Side-chain chemistry at the interface of a minibinder and a polyketide cyclase

The site considered here, on a polyketide cyclase from Actinomycetota, posed a problem of mixed chemistry. A loop carrying leucine and proline lay among acidic and basic side chains, aromatic rings and glycines with exposed backbone. A binder had to cover the nonpolar surface while accommodating polar groups that are costly to strip of water.

The target sequence, which may be one domain of the protein, was: MADKQRISTTRRISAPAERIFELVTDPDGHVRIDGSGMLVAAGDARRVTRAGDAFEMDMDREPLGDLPLGKYRVRNVVTRIEPDALVEWTVGGVDHPPIGHVYGYALASVDDHTTDVTSYCDWSAVSEKWKARVSWPVVPLTMLEKSLANLDRLVTSPAA

The starting design, a helical minibinder of 92 residues, was: SNLEGLSPEEREEELVFRKAKEVLKVLRKDPALFKLIGALMDFYIDNGGRITDDDIRRIMREHGFLSEADFPKVKYQFDVMLEARTDHSYPF

Predicted starting complex, target first:
């Protein structure tokens, strides 16, 4: 509890939780929301609906600038999902399991037209080896903030 | 160095990671070299997991690294970063 193992940011968005949830459970939606610039394209873009659902994502490491990895592919697996309230997933490689960190969107309805949306990364379940090897968080808070700003624009700009 | 108590596999993985950290220190001080190594990675992936010394030299020239004296250092740095990537020493 004394060591930081999570970052989060919250934005109040003038949209119903169900409208936001449709976008954050859609792998193509993740690409549209992404504030890091690393998400290039979803693989097989089926909407996720249950824990264990997986989707692949084509990635470009260059916008993050931490590693000279170029382009790569990840496999995301949903760990928790609660309709209109929560979607959480791990990130791993296509050929190897995740190391244990998760990302998620948590939605709390303020009223029928307004939702508090929290974007987070939690690495508490990562082994001590991997906690030491990686500069956590991998994605800085500012990129999570940008994702929420993009999400806001996407759900509030069209004819609501 | 905290290698004591590691299995042979864990020791190899840790040594790959340490080598990659040292290379990263060099790359972070040289943006052009950082971009070159990234371009070599892109080519490797796009070329079915294959890259020759001639490919490396060609891509070096495309990125303004025209001296053959640079080749051994570029190759070493690329090989280290590639090994770290394929040995799962960095999260994706």
């Amino acid at each position: 509890m004394a060591d930081k193992q999570r970052i989060s940011t919250t934005r109040r968005i003038s949209a119903p939780a169900e409208r936001i949830f449709e976008l954050v459970t859609d792998p193509d939606g993740h690409v549209r929301i992404d504030g890091s610039g690393m998400l290039v394209a979803a693989g097989d873009a089926r909407r996720v609906t249950r824990a264990g659902d997986a989707f692949e994502m084509d990635m470009d490491r260059e916008p993050l600038g931490d590693l000279p990895l170029g382009k790569y592919r990840v496999r995301n697996v949903v760990t928790r999902i609660e309709p209109d309230a929560l979607v959480e997933w791990t990130v791993g490689g296509v050929d190897h399991p995740p190391i244990g960190h998760v990302y998620g969107y948590a939605l709390a309805s303020v009223d029928d037209h307004t939702t508090d949306v929290t974007s987070y990364c939690d690495w508490s379940a990562v082994s001590e080896k991997w906690k030491a090897r990686v500069s956590w968080p991998v994605v800085p808070l500012t990129m999570l903030e940008k994702s929420l700003a993009n999400l806001d624009r996407l759900v509030t700009s069209p004819a609501a | 160095s905290n290698l004591e108590g590691l299995s042979p596999e864990e020791r190899e993985e840790e040594l790959v990671f340490r080598k990659a950290k040292e290379v990263l220190k060099v790359l972070r001080k040289d943006p052009a070299l950082f971009k070159l190594i990234g371009a070599l990675m892109d080519f490797y992936i796009d070329n079915g997991g294959r890259i020759t010394d001639d490919d490396i030299r060609r891509i070096m020239r495309e990125h303004g690294f025209l001296s053959e004296a640079d080749f051994p250092k570029v190759k070493y740095q690329f090989d280290v970063m590639l090994e770290a990537r394929t040995d799962h020493s960095y999260p994706f």

All structures and binding effects described here were computed rather than measured, and remain predictions however plausible they seem. Each variant was made from the best design up to that point, called the reference, and compared with it.

The first variant carried Arg85→His in the binder's fourth helix, where the arginine had rested against target Leu69 and hydrogen-bonded to the backbone of Leu69 and Lys71. Compared with the starting design, the mutation was predicted to enhance affinity, and it was carried forward. Histidine kept the Leu69 contact but neither hydrogen bond. Elsewhere, binder Phe17 reached target Trp130, and binder Lys21 and Asp42 bonded to the backbone of target Ala132 and Gly70, respectively. A compact, largely uncharged ring may have let the binder settle more favorably against the loop.

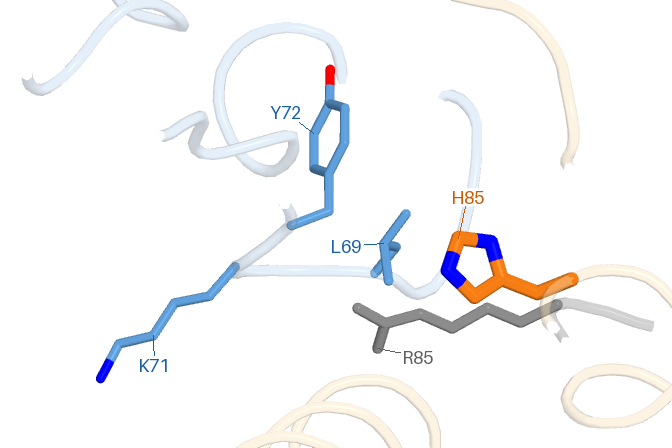
Binder Arg85→His beside target Leu69, Lys71 and Tyr72, with the old side chain in gray, the new one in orange and target residues in blue. The close-ups each come from a single predicted structure, whose polar contacts are dashed; the discussion ignores those that don't recur across predictions.

In the second helix, Ile45→His replaced a residue that had only grazed target Lys71. In this binder, the mutation boosted predicted binding, and the variant became the reference. His45 lay against Lys71 and binder His85 now met target Tyr72, although the recently gained bonds to target Ala132 and Gly70 disappeared. A flat, polar ring probably suited the lysine, with its hydrocarbon stem and charged tip, better than a branched aliphatic group did.

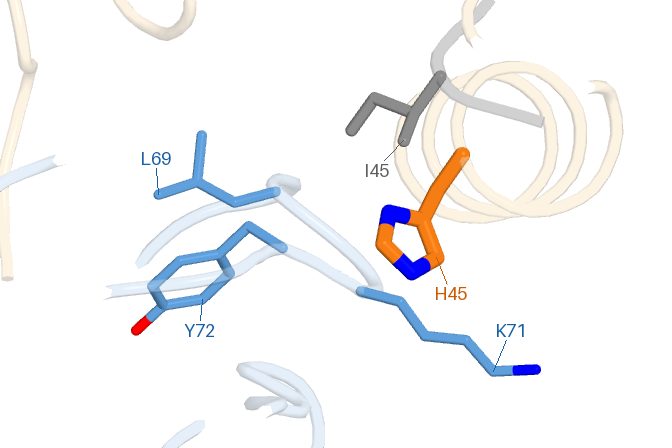
Binder Ile45→His with target Leu69, Lys71 and Tyr72.

Phe92→Glu altered the binder's C-terminal residue, whose ring had covered target Val74, Val91, Gly92 and Gly93. In a word, the prediction was worse, and phenylalanine was retained. Of those partners, glutamate kept only Val91, while binder Pro91 gained a contact with target Val134. The valine and glycine patch presumably offered a carboxylate little compensation for lost hydration.

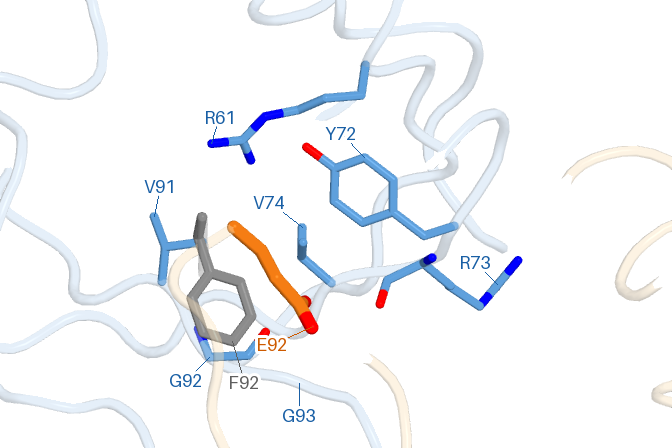
Binder Phe92→Glu among target residues including Val74, Val91, Gly92 and Gly93.

The next variant combined Asp42→Ser with His88→Tyr. The aspartate had hydrogen-bonded to the backbone of target Lys71 while lying near target Asp60, and the histidine had brushed target Trp130. Relative to the reference, the pair was predicted to enhance affinity greatly, and both mutations were kept. Ser42 preserved the hydrogen bond and also fitted against Lys71, Tyr88 remained at the fringe of Trp130, and binder Pro91 met target Val134. Relief of repulsion between the two aspartates was a plausible explanation, but neither mutation was tested alone, so the gain could not be assigned to either.

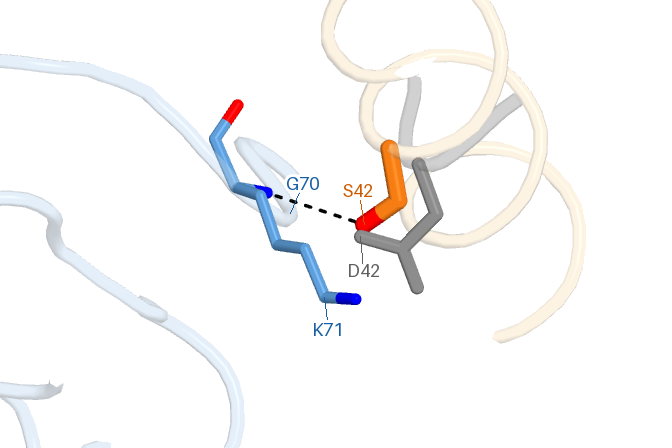
Binder Asp42→Ser with target Gly70 and Lys71.

In the binder's terminal loop, Tyr90→Gln removed a ring that had leaned on target Leu67. The mutation did not appreciably alter modelled binding and was not adopted. Glutamine only skimmed target Gly92, Gly93 and the stretch from His96 to Ile99. Binder His85 and Ser89 lost touch with target Tyr72 and His96, respectively, and the backbone of binder Pro91 lost its hydrogen bond to target Arg61. New contacts between binder Phe92 and target Val134 and Val138 may have offset these losses.

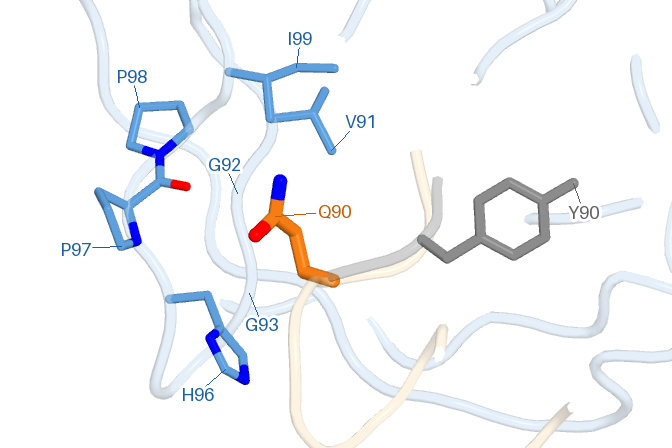
Binder Tyr90→Gln, with the old binder superimposed on the new pose, near target Val91 to Gly93 and His96 to Ile99.

Gln77→Ser shortened a fourth-helix side chain that had no persistent partner on the target. The computed effect was best summed up as neutral, and the reference stood. Serine found no partner either, suggesting that the position lay outside the working interface.

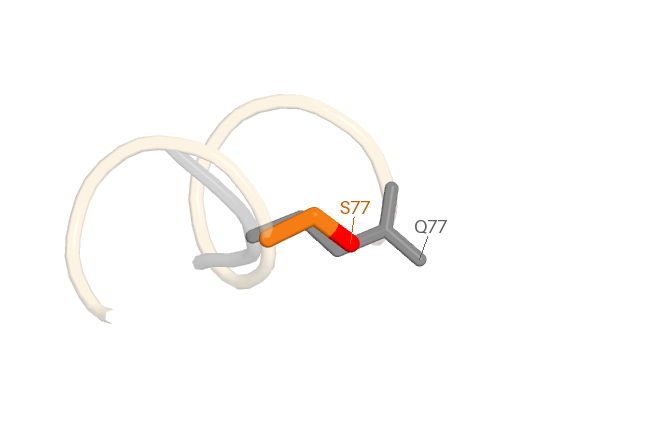
Binder Gln77→Ser, with no target residue near enough to be drawn.

Ser42→Phe and Thr86→Ile were introduced together. The serine had contacted target Lys71 and bonded to its backbone, while the threonine's own backbone had bonded to target His96. Against the reference, this variant was predicted to reduce affinity sharply, and it was set aside. Phe42 still touched Lys71 but made no hydrogen bond, and Ile86 had no lasting contact. Also lost were the salt bridge from binder Asp46 to target Lys71 and the contacts of binder His45 and Phe92 with target Tyr72 and Val91, respectively. A bulky ring at position 42 may have displaced its neighbors, although the isoleucine could also have contributed.

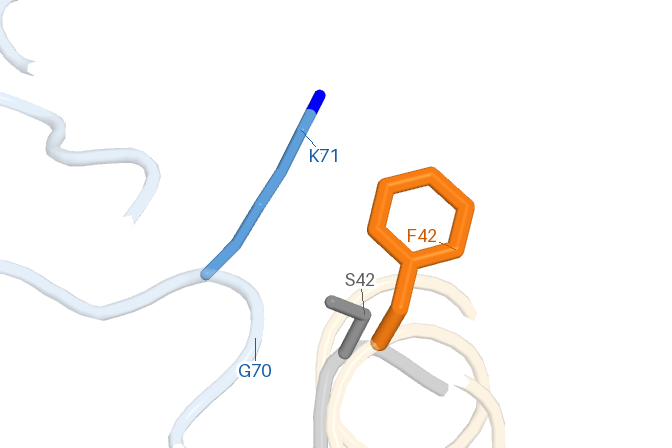
Binder Ser42→Phe with target Gly70 and Lys71.

Ile37→Val trimmed a second-helix residue that sat against target Pro68. In this binder, the mutation left expected binding essentially unchanged, and isoleucine stayed. Valine still reached Pro68, and binder Ser89 gained a hydrogen bond to target His96. Either branched hydrocarbon appeared adequate beside the proline.

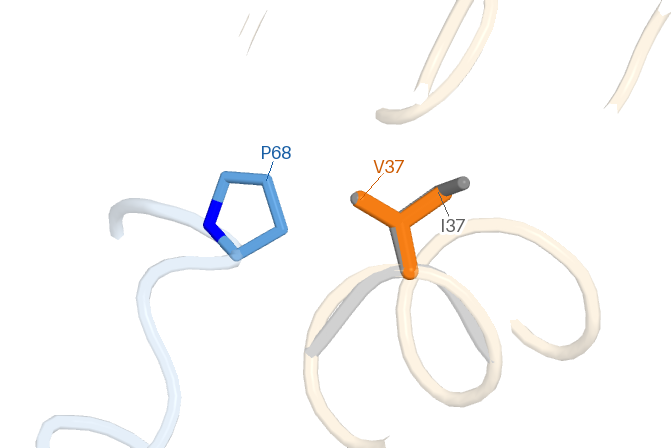
Binder Ile37→Val beside target Pro68.

His45→Ile restored the starting residue at a position where histidine by now touched both target Lys71 and Tyr72. The predicted result was, in a word, worse, so histidine remained. Isoleucine made only glancing contact with Lys71, and the backbone bond from binder Pro91 to target Arg61 was lost, though binder Ser89 bonded to target His96. Agreement between the forward and reverse mutations supported the inference that the ring fitted this surface better.

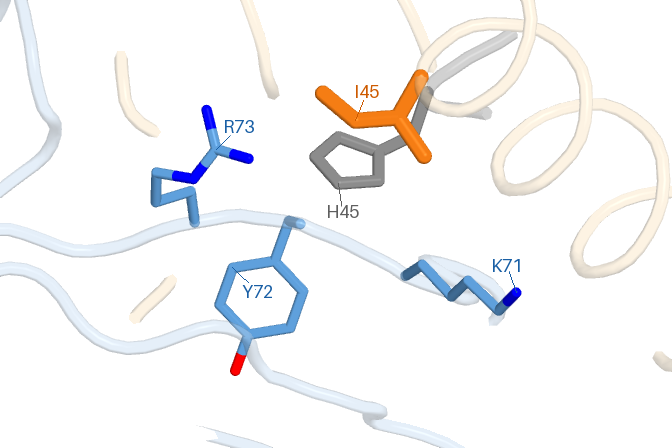
Binder His45→Ile with target Lys71, Tyr72 and Arg73.

His85→Glu placed an acid where the binder's histidine had lain against target Leu69 and Tyr72. Compared with the reference, it was predicted to reduce affinity greatly and was not kept. Glutamate retained Leu69 but not Tyr72, and the salt bridge between binder Asp46 and target Lys71 disappeared, while binder Phe92 gained target His101. Since histidine outperformed both arginine and glutamate, this position seemed to prefer a largely neutral ring to a flexible chain of either charge.

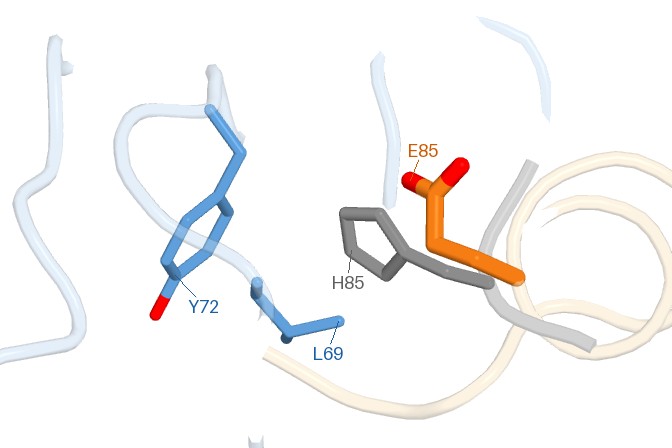
Binder His85→Glu with target Leu69 and Tyr72.

Thr86→Gln changed the binder residue whose backbone hydrogen-bonded to target His96. Predicted binding was about the same, and the reference was retained. Glutamine kept the bond, as was reasonable for a main-chain interaction, although its earlier loss in the variant containing Ile86 cautioned against assuming that any residue would serve.

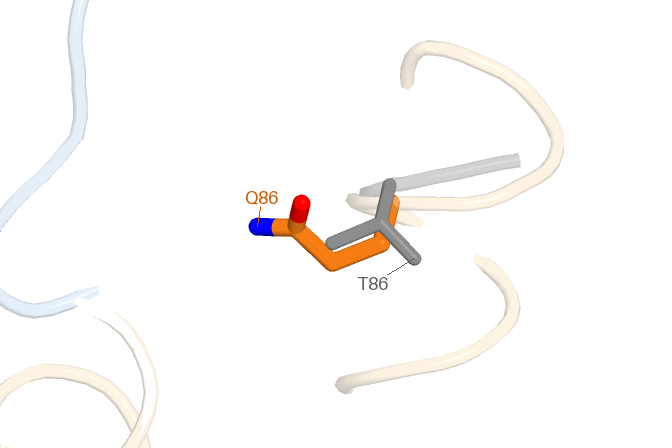
Binder Thr86→Gln, with no target residue close enough to appear.

Gly38→Ser added a side chain where the second helix had only lightly approached target Pro68 and Gly70. Neutral was the word for the modelled outcome, and glycine stayed. Serine made fuller contact with Pro68, so there seemed to be room for a small side chain but little reward for adding one.

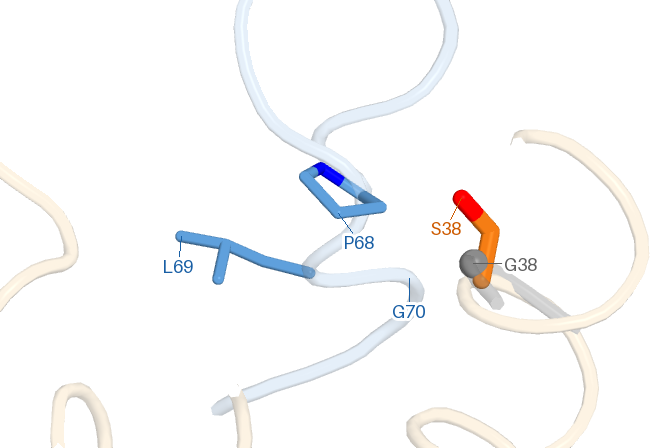
Binder Gly38→Ser with target Pro68, Leu69 and Gly70.

In the first helix, Phe17→Trp enlarged a ring that had contacted target Trp130 and Arg133. The mutation was predicted to preserve the affinity of the reference and was not carried forward. Tryptophan lay against Arg133 alone, where its broader face may have compensated for the lost Trp130 contact.

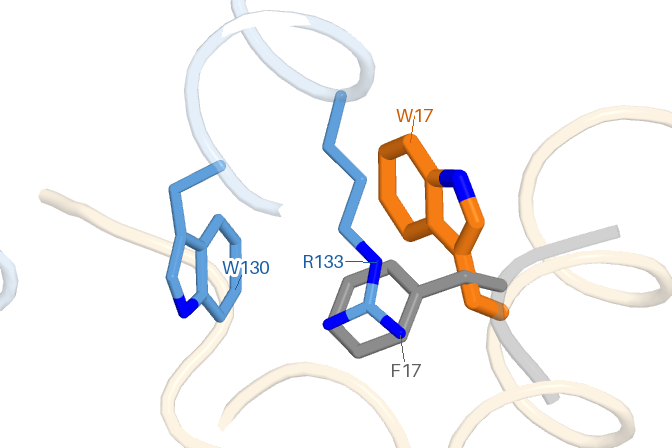
Binder Phe17→Trp with target Trp130 and Arg133.

Nearby, Glu14→Tyr replaced a binder residue that formed a salt bridge with target Arg133. In this binder, the exchange did not noticeably alter computed binding, and glutamate was kept. Tyrosine scarcely reached Arg133, while binder Phe92 gained a backbone hydrogen bond to target Arg61 and a contact with target His101. The bridge may have been dispensable because binder Glu13 also paired with that arginine.

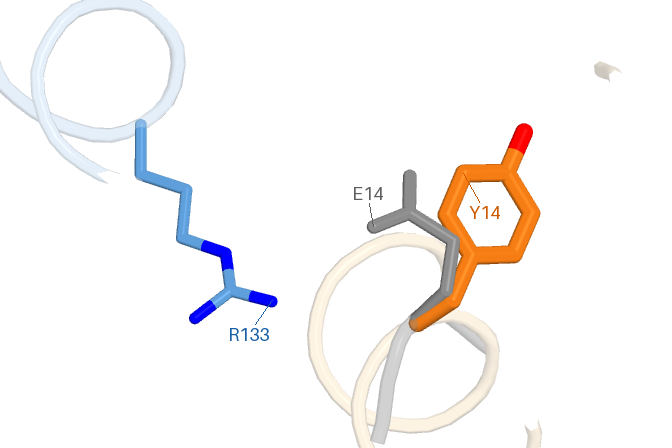
Binder Glu14→Tyr beside target Arg133.

Asp87→Gly removed a fourth-helix side chain at a position in marginal contact with target His96. The prediction could be summed up as neutral, leaving the reference in place. Glycine was equally peripheral to His96, suggesting that the carboxylate had contributed little.

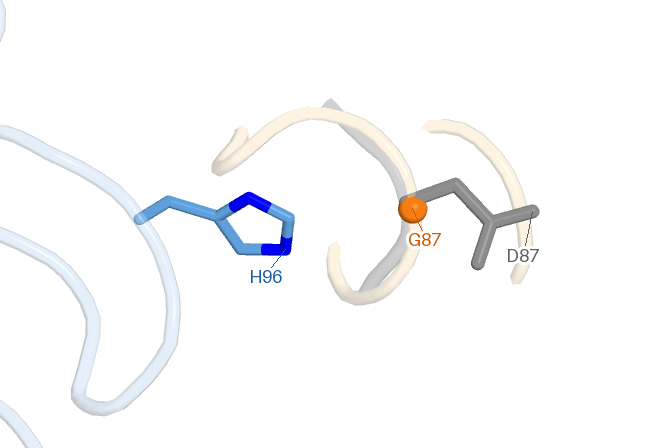
Binder Asp87→Gly near target His96.

Arg28→Asn shortened a first-helix residue that had hydrogen-bonded to the backbone of target Asp66. Relative to the reference, it was predicted to preserve affinity, and it was not adopted. Asparagine made no persistent contact, and nothing new replaced the bond. The contacts alone did not explain this tolerance.

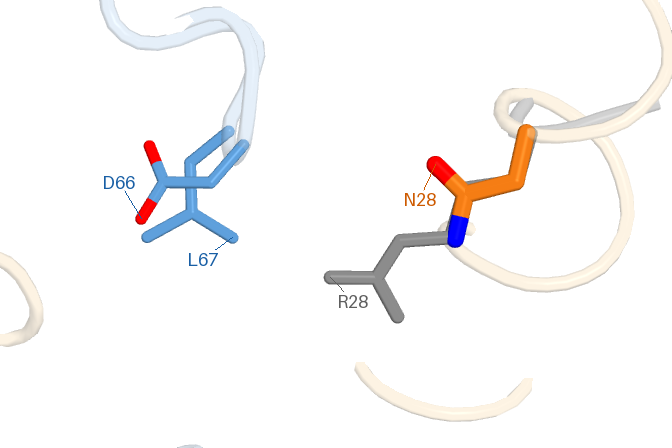
Binder Arg28→Asn with target Asp66 and Leu67.

The best design overall was therefore the fourth variant, which carried Asp42→Ser, Ile45→His, Arg85→His and His88→Tyr. It was predicted to bind far better than the starting design, and its interface was modelled with confidence.

Its sequence was: SNLEGLSPEEREEELVFRKAKEVLKVLRKDPALFKLIGALMSFYHDNGGRITDDDIRRIMREHGFLSEADFPKVKYQFDVMLEAHTDYSYPF

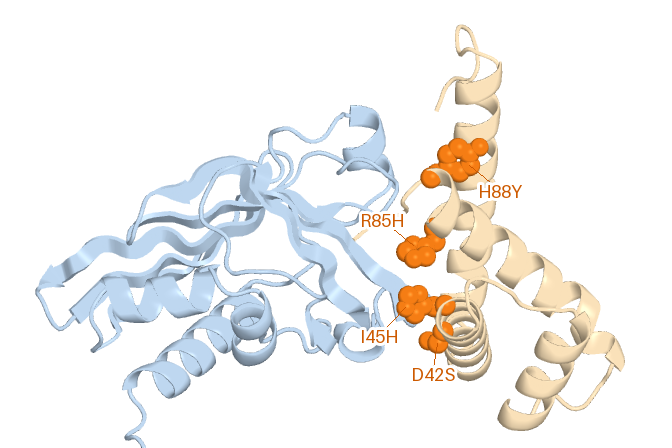
The final complex, with the target in pale blue, the binder in pale orange and the side chains that differ from the start as orange spheres.

Taken together, the predictions favored a binder that covered the target's nonpolar patches with hydrophobic residues and met the adjoining strand with compact polar ones. Binder Leu24, Leu27, Phe34, Ile37, Met41, Met81 and Tyr90 surrounded target Leu67, Pro68 and Leu69. Of these, only positions 37 and 90 were varied, and they tolerated valine and glutamine, respectively. Binder Glu13, Glu14 and Phe17 engaged the region around target Arg133, where either phenylalanine or tryptophan served at position 17 and the acid at 14 was replaceable. The single mutations at binder positions 28, 38, 77, 86 and 87 made little predicted difference.

The clearest computed preferences were for histidine at binder positions 45 and 85, against target Leu69, Lys71 and Tyr72, and for phenylalanine over glutamate at position 92, on the target's valine and glycine patch. A small, uncharged hydrogen-bonding residue at position 42 also appeared favorable, though that evidence came only from paired mutations. The predictions argued against isoleucine at 45, arginine or glutamate at 85, an acid at 92 and, less certainly, an acid or a bulky ring at 42. They also favored leaving the arrangement around target Lys71 intact, since both variants with large predicted losses lacked its salt bridge to binder Asp46.